# Shaping a nanobody against a BrnT family toxin

The starting design is a 114-residue nanobody (VHH) that meets its target, a BrnT family toxin from Methylobacterium terrae, through its CDR loops and part of its framework. All structures and binding effects here are computed estimates that experiments would have to confirm.

Target sequence: MGENETTEWADLKNARNVEQRGIDFADLADAFDGRFALVAEDSRQPYGERRFNMLVELGGVLLSITFTPRPPRNRIISARLASRKERRTYHARQQSS

Starting nanobody: QVQLQESGGGLVQAGGSLRLSCAASGSISSDDFMGWYRQAPGKQREFVAISNSSYTKYAGSVKGRFTISRDNAKNTVYLQMNSLEPEDTAVYYCNVMMLIRNYWGQGTQVTVSA

Predicted structure:
């Protein structure tokens, strides 16, 4: 398990995410610092845990992060670049906020 | 928006006790987590304890000596620290963890002398 102050992750899942997408979960702690984000619960499957997807901007890049609460941390499950549709949704909501 | 103010820190001799308080302003549900972290000089901030209405967790180094409690009507979390050791010397920070947001207080100094 990898971890920092506010996040944690399975090392195997992080390694896959780096290999497939070039995104390292260790770089994502600031996603949970209270900045503007769009969050939705993911109930598409019976995961046995509550899963959420978050659209959040880090370093000028909009990311889609899947996580589950595991107090005192959030467990990052996957991260990818946001799609064009997700970017449009994010910016529309940011303007109205 | 949540603002946090810690109190109750101070100087105490080893073996002594202190009780920290942290009052929160703003909207907090009983399901949100309130907790404590600490940071000793030259070290990274570390987890101490966290609690909500159905869950409590302690860092291994403080189990049996520290007790977290919470008054939801007052939006206040407490940390009772017993059997204090010099290694407990740190700035203690109050924390509120909501789903994606973490709020932090300014910290209160606890100094445990030998």

Numbering is sequential along each chain, not by an antibody scheme. In CDR3, Leu99 and Ile100 cover a hydrophobic patch formed by target Phe32, Val39, Phe52, Met54 and Phe67. The binder's Phe33, Phe47, Ile50, Tyr55 and Met97 gather around target Pro71 and Pro72, while framework Arg45 forms a salt bridge with target Glu5.

Each candidate adds mutations to the current lead, initially this starting design, and is compared with it. Mutations always refer to the binder.

## 1. p.Phe33Leu + p.Tyr55Trp

This pair is predicted to weaken binding greatly. In the lead, Phe33 in CDR1 and Tyr55 in CDR2 both touch target Pro71, and aromatic faces generally suit proline rings. One ring is removed and the other enlarged, and the candidate has no reliable modelled position on the target.

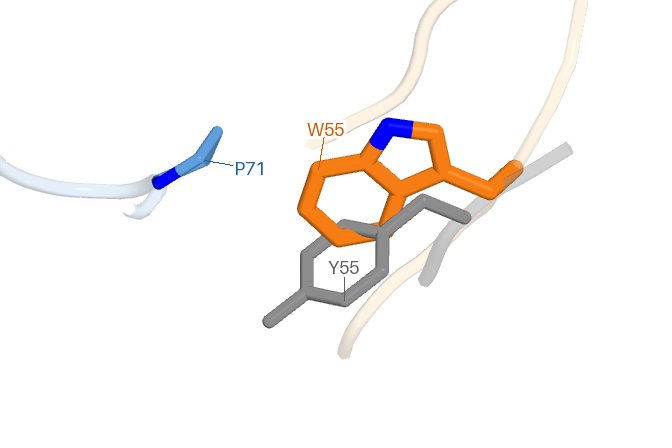
The p.Tyr55Trp mutation beside target Pro71, with the old side chain gray, the new one orange and target residues blue. Only one of the repeated predictions is pictured each time, with dashes for its possible hydrogen bonds; the discussion ignores those that don't recur across predictions.

## 2. p.Phe33Tyr + p.Ile50Val

Predicted binding is much weaker. The ring that faces target Pro71 gains a hydroxyl, while Ile50 in CDR2, which touches target Pro72, loses a methyl group. These are small changes, but no dependable complex emerges to explain their effect.

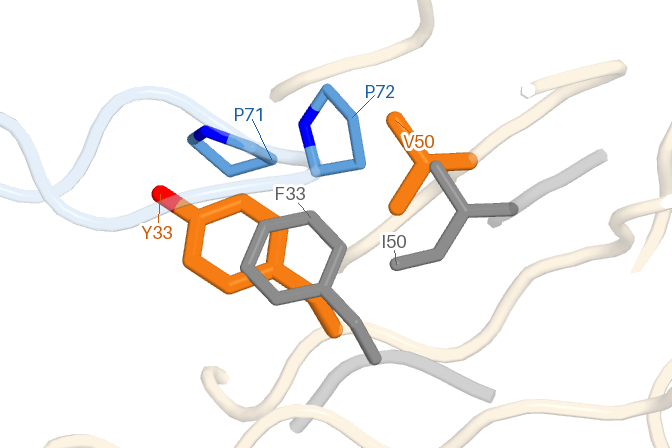
The p.Phe33Tyr and p.Ile50Val mutations near target Pro71 and Pro72.

## 3. p.Phe33Gln + p.Asn102Gln

A large weakening of binding is predicted. The lead's Asn102, in CDR3, touches target Thr6 and hydrogen-bonds to the backbone of target Phe32. Its amide now sits one carbon farther out, and position 33 loses its ring. Either could matter, as the binder's placement becomes uncertain.

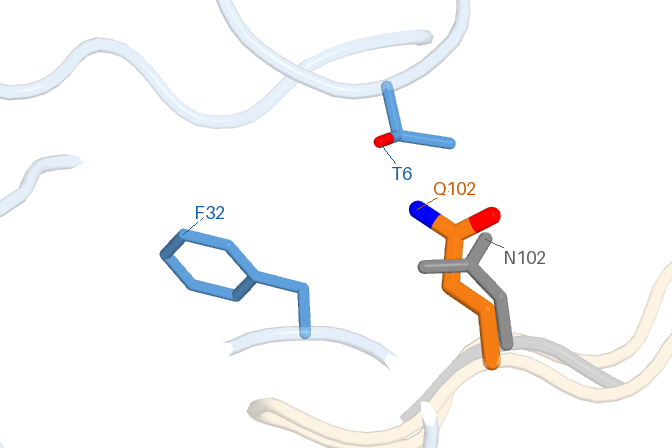
The p.Asn102Gln mutation with target Thr6 and Phe32.

## 4. p.Phe33Tyr + p.Arg101Asn

These mutations are predicted to strengthen binding, and both enter the current lead. Tyr33 keeps the contact with target Pro71, and Asn101 in CDR3 lies against target Gly34, as arginine did. The unchanged partners do not explain the gain, though a short, neutral side chain may suit this loop. Tyr33 is evidently tolerated, which casts suspicion on Val50 in candidate 2.

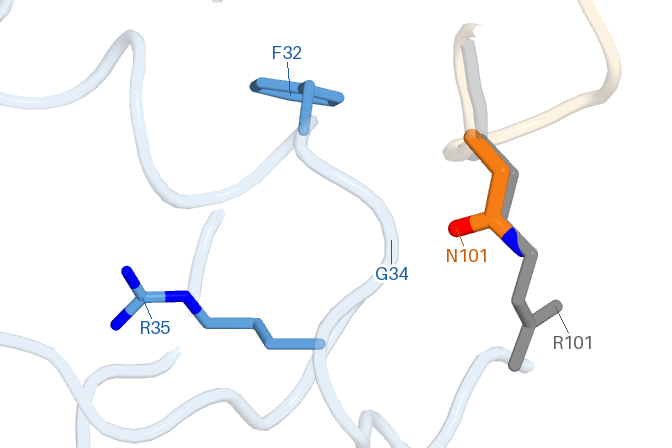
The p.Arg101Asn mutation beside target Phe32, Gly34 and Arg35.

## 5. p.Tyr33Trp + p.Leu99Val

The combination is predicted to weaken binding sharply. The lead's Leu99 touches target Val39, Phe52 and Phe67, and its backbone hydrogen-bonds to target Asn74. Valine has less reach, and tryptophan may crowd target Pro71, but no trustworthy arrangement is available to check either idea.

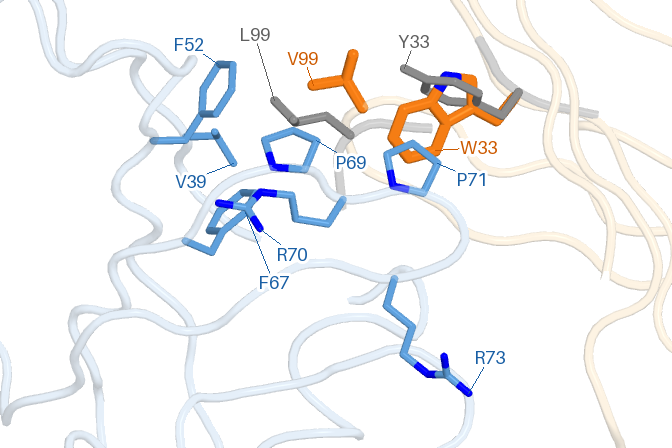
The p.Tyr33Trp and p.Leu99Val variant laid onto the earlier design's pose, near target Phe52, Phe67 and Pro71.

## 6. p.Ile50Tyr + p.Leu99Glu

Binding is expected to weaken considerably. A bulky ring replaces the isoleucine beside target Pro71 and Pro72, and a carboxylate replaces the leucine on the hydrophobic patch. Burying an unpaired charge is usually costly, which may be why the binder finds no convincing fit.

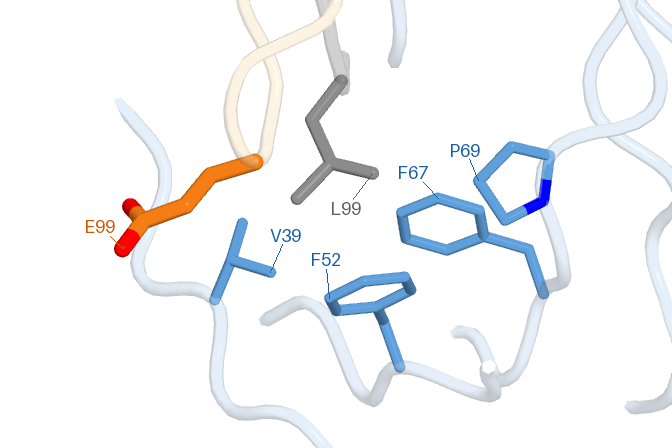
The p.Leu99Glu mutation among target Val39, Phe52, Phe67 and Pro69.

## 7. p.Leu99Tyr + p.Asn101His

The prediction is for far weaker binding. Rings replace smaller side chains against both target Phe52 and target Gly34. Crowding is plausible at either site, although the modelled complex is too uncertain to say.

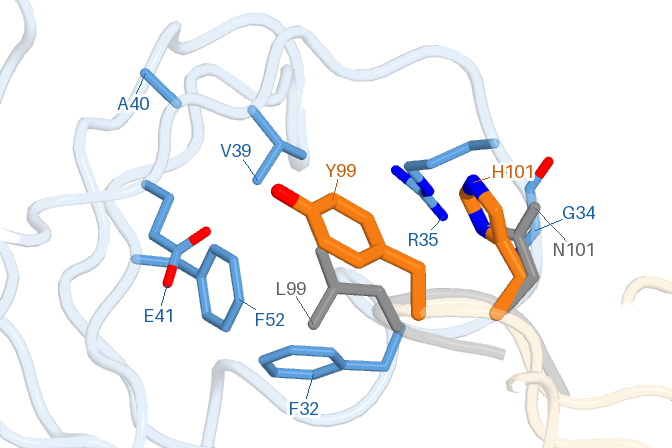
The p.Leu99Tyr and p.Asn101His mutations near target Gly34, Val39 and Phe52.

## 8. p.Ile50Val + p.Ile100Leu

Together these are predicted to weaken binding severely. The binder settles differently: Val50 retains target Pro71 but loses Pro72, and Leu100 leaves target Phe32, Val39 and Met54 for Phe52 and Pro69, keeping Phe67. Tyr33 gains a hydrogen bond to the backbone of target Pro69, but the Arg45 salt bridge disappears. Side-chain shape seems to matter even when hydrophobic character is conserved.

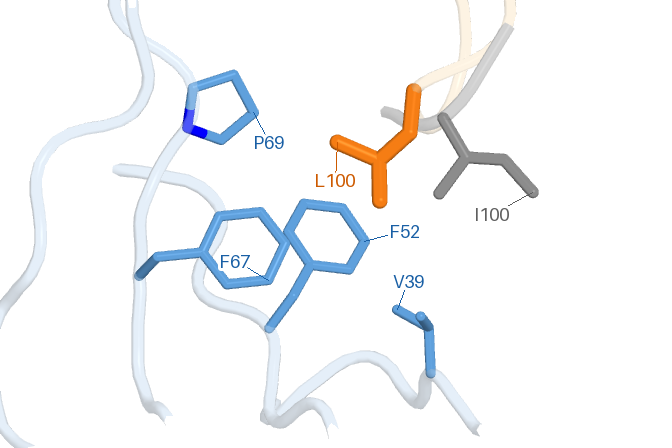
The p.Ile100Leu mutation with target Val39, Phe52, Phe67 and Pro69, the old binder laid onto the new pose.

## 9. p.Tyr33Phe + p.Ile100Leu

This candidate is predicted to bind much more weakly, and its position is unresolved. Phenylalanine already touched target Pro71 in the starting design, so Leu100 is the likelier cause. Moving the branch point may spoil the fit against target Phe32, Val39 and Met54.

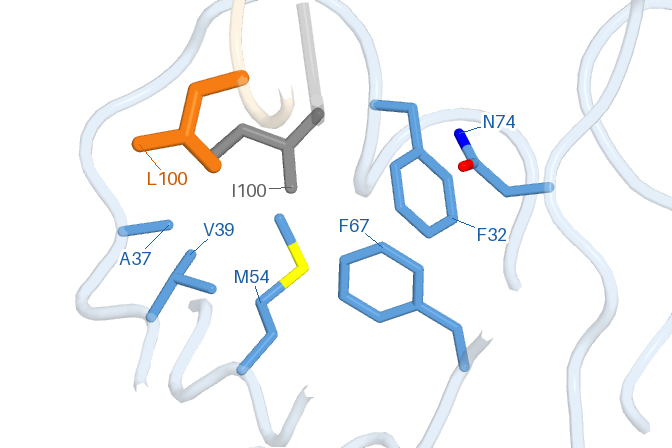
The p.Ile100Leu mutation facing target Phe32, Val39, Met54 and Phe67.

## 10. p.Met97Leu + p.Asn102His

Stronger binding is predicted, and the current lead takes on both mutations. Met97 in CDR3 reached target Pro71, Pro72 and Arg73, whereas Leu97 touches only Pro72. Asn102 had come to merely graze target Thr6 and Phe32, and His102 similarly brushes Thr6 and Pro72. These contacts do not account for the improvement, though leucine's lower flexibility might help.

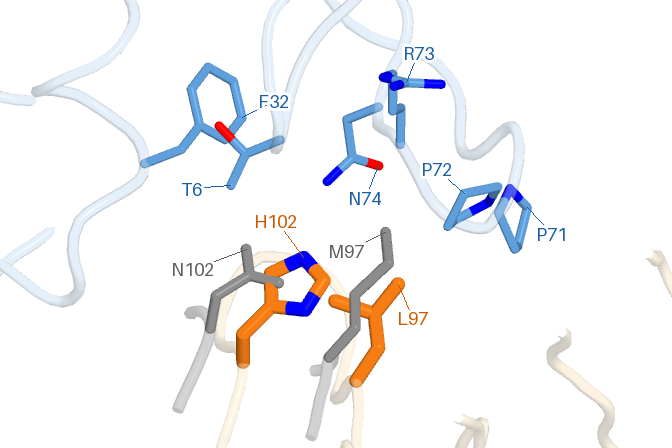
The p.Met97Leu and p.Asn102His mutations near target Thr6, Phe32, Pro71 and Pro72.

## 11. p.Tyr55Trp + p.Ile100Ser

Predicted binding weakens drastically, leaving no credible docking arrangement. The lead's Tyr55 both touches target Pro71 and hydrogen-bonds to its backbone, a geometry tryptophan may not reproduce. Small, polar serine would also leave target Phe32, Met54 and Phe67 poorly covered.

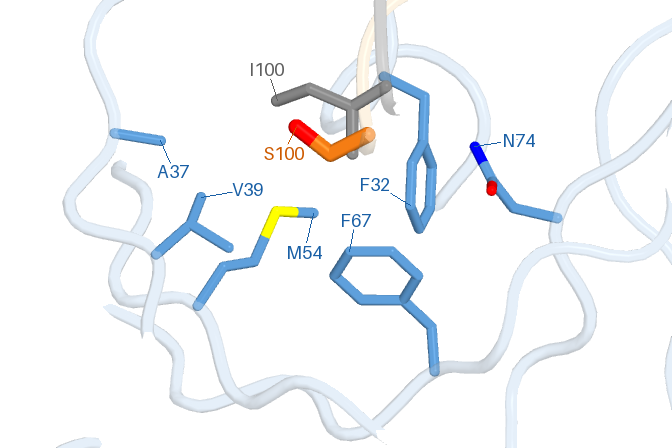
The p.Ile100Ser mutation facing target Phe32, Val39, Met54 and Phe67.

## 12. p.Leu99Val + p.Asn101Arg

The pair is predicted to weaken binding. Val99 still reaches target Phe52 and Phe67 but lacks the backbone hydrogen bond to Asn74. Arg101 has no consistent partner, whereas asparagine grazed target Gly34. Binder Asp31 gains a salt bridge with target Arg50, which apparently cannot offset losing the Arg45 bridge and the contacts of Ile50 and Leu97 with target Pro72.

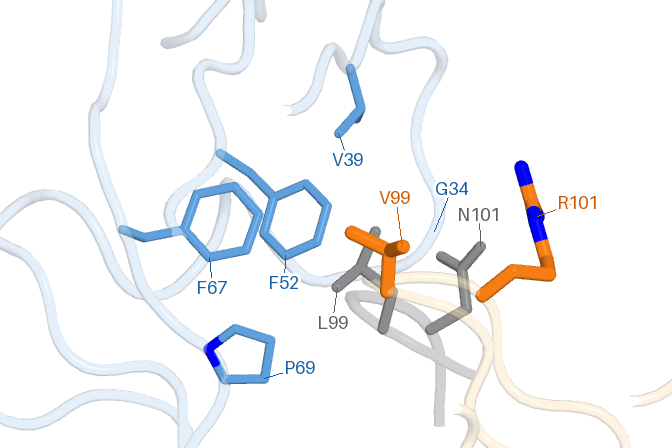
The p.Leu99Val and p.Asn101Arg mutations near target Gly34, Phe52 and Phe67.

## 13. p.Tyr55Ser + p.Asn101Arg

Here the predicted weakening is large, and the binder cannot be placed with confidence. Arg101 was compatible with a defined complex in the starting design and candidate 12. That points toward Ser55, which has no ring to lay against target Pro71.

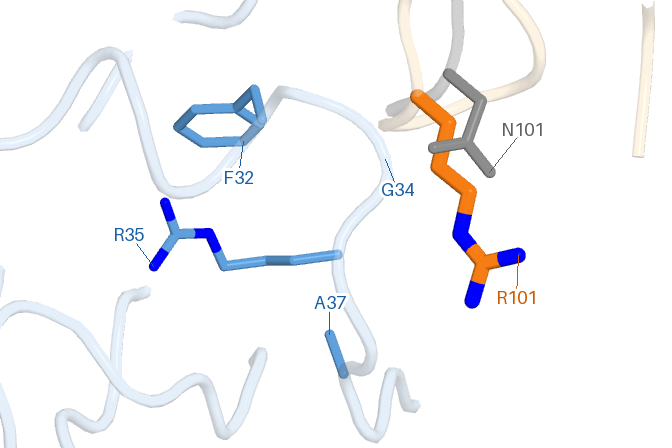
The p.Asn101Arg mutation beside target Phe32, Gly34 and Arg35.

## 14. p.Tyr33Trp + p.Leu97Phe

These changes are predicted to weaken binding substantially. They enlarge the side chains touching target Pro71 and Pro72, respectively. The space around the prolines may be limited, though no reliable structure confirms a clash.

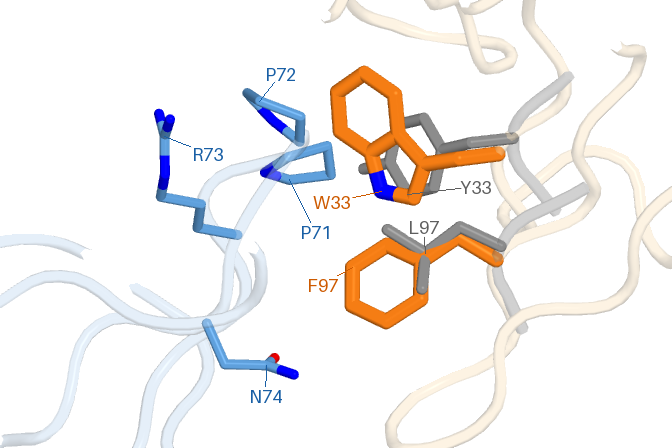
The p.Tyr33Trp and p.Leu97Phe mutations around target Pro71, Pro72, Arg73 and Asn74.

## 15. p.Ile50Thr + p.Tyr55Arg

Weaker binding is the predicted result. Thr50 holds target Pro71 but not Pro72. Arg55 preserves the hydrogen bond to the Pro71 backbone, yet lies against target Arg70, where like charges probably repel. The binder moves, Leu97 exchanges target Pro72 for Pro71, Leu99 leaves target Phe67, and the Arg45 salt bridge breaks.

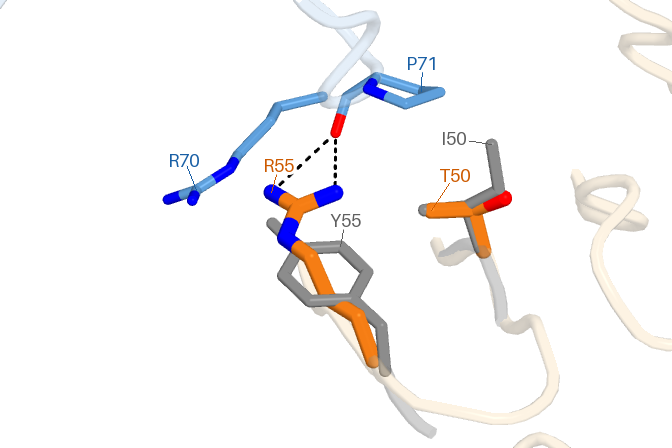
The p.Ile50Thr and p.Tyr55Arg mutations with target Arg70 and Pro71, the old binder laid onto the new pose.

## 16. p.Tyr33Phe + p.Ile100Tyr

This pair is predicted to strengthen binding greatly and becomes the current lead. Phe33 stays on target Pro71. Tyr100 keeps isoleucine's contacts with target Phe32, Met54 and Phe67, adds Val39, and takes over the backbone hydrogen bond to Asn74 from Leu99. Leu99 leaves target Phe67 and Ile50 leaves Pro71, while framework Tyr37 and Arg45 close in on target Glu5. The broad ring plausibly fills the patch better, although its effect is not isolated from that of Phe33.

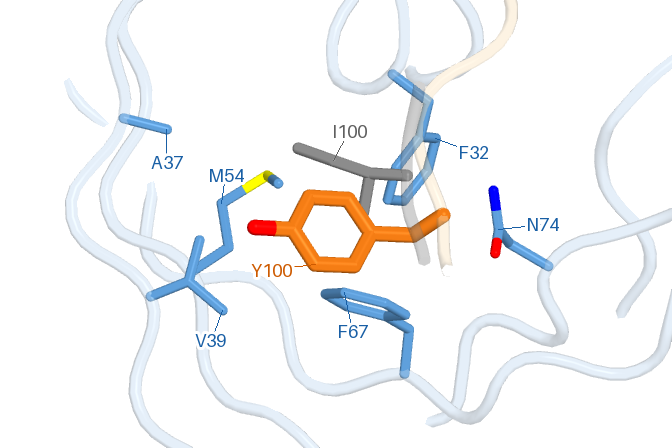
The p.Ile100Tyr mutation among target Phe32, Val39, Met54, Phe67 and Asn74.

## 17. p.Phe33Ile + p.Asn101Lys

Binding is predicted to weaken markedly, with no well-defined complex. The lead's Asn101 rests against target Gly34 and hydrogen-bonds to its backbone, which long, charged lysine may do poorly. Isoleucine also removes the flat face presented to target Pro71.

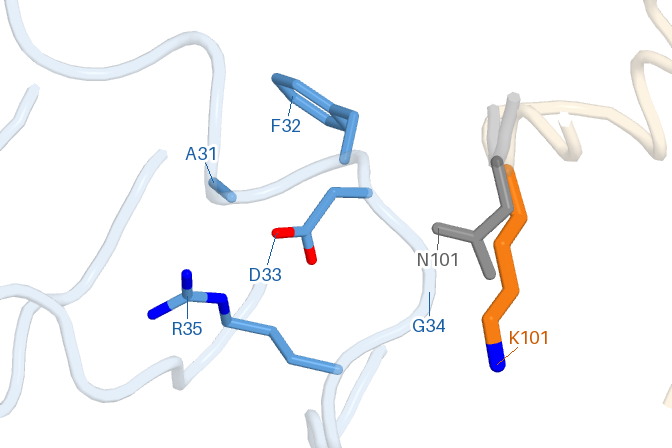
The p.Asn101Lys mutation beside target Phe32, Asp33, Gly34 and Arg35.

## The resulting design

Candidate 16 is the best overall, with a confidently modelled interface and far stronger predicted binding than the start. It carries p.Met97Leu + p.Ile100Tyr + p.Arg101Asn + p.Asn102His, and position 33 has returned to phenylalanine.

Final nanobody: QVQLQESGGGLVQAGGSLRLSCAASGSISSDDFMGWYRQAPGKQREFVAISNSSYTKYAGSVKGRFTISRDNAKNTVYLQMNSLEPEDTAVYYCNVLMLYNHYWGQGTQVTVSA

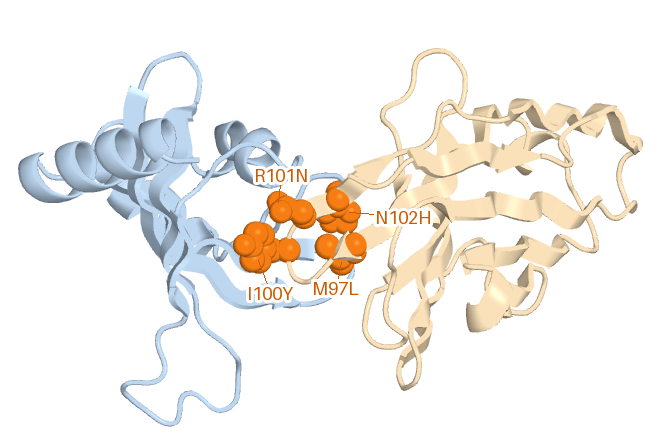
The whole final complex, with the target pale blue, the binder pale orange and side chains that differ from the start as orange spheres.

## What this target wants from a binder

Because mutations came in pairs, the preferences at individual positions are inferences. On the target's hydrophobic patch, the predictions favor Tyr100 across Phe32, Val39, Met54 and Phe67, with Leu99 beside it on Phe52 and Pro69. Candidates with leucine or serine at 100, or valine, glutamate or tyrosine at 99, all lose ground.

Around target Pro71 and Pro72, they favor phenylalanine or tyrosine at binder position 33 and leucine at 97, with Phe47, Ile50 and Tyr55 retained. Tryptophan at 33 or 55, non-aromatic residues at 33, and positive charge near target Arg70 appear best avoided.

At the edges, the predictions favor short, neutral Asn101 against target Gly34, and His102, which in the final model hydrogen-bonds with the backbones of target Phe32 and Pro72. They also favor keeping framework Tyr37 and Arg45 on target Glu5: every candidate that retains a defined complex but weakens in predicted binding loses the Arg45 salt bridge.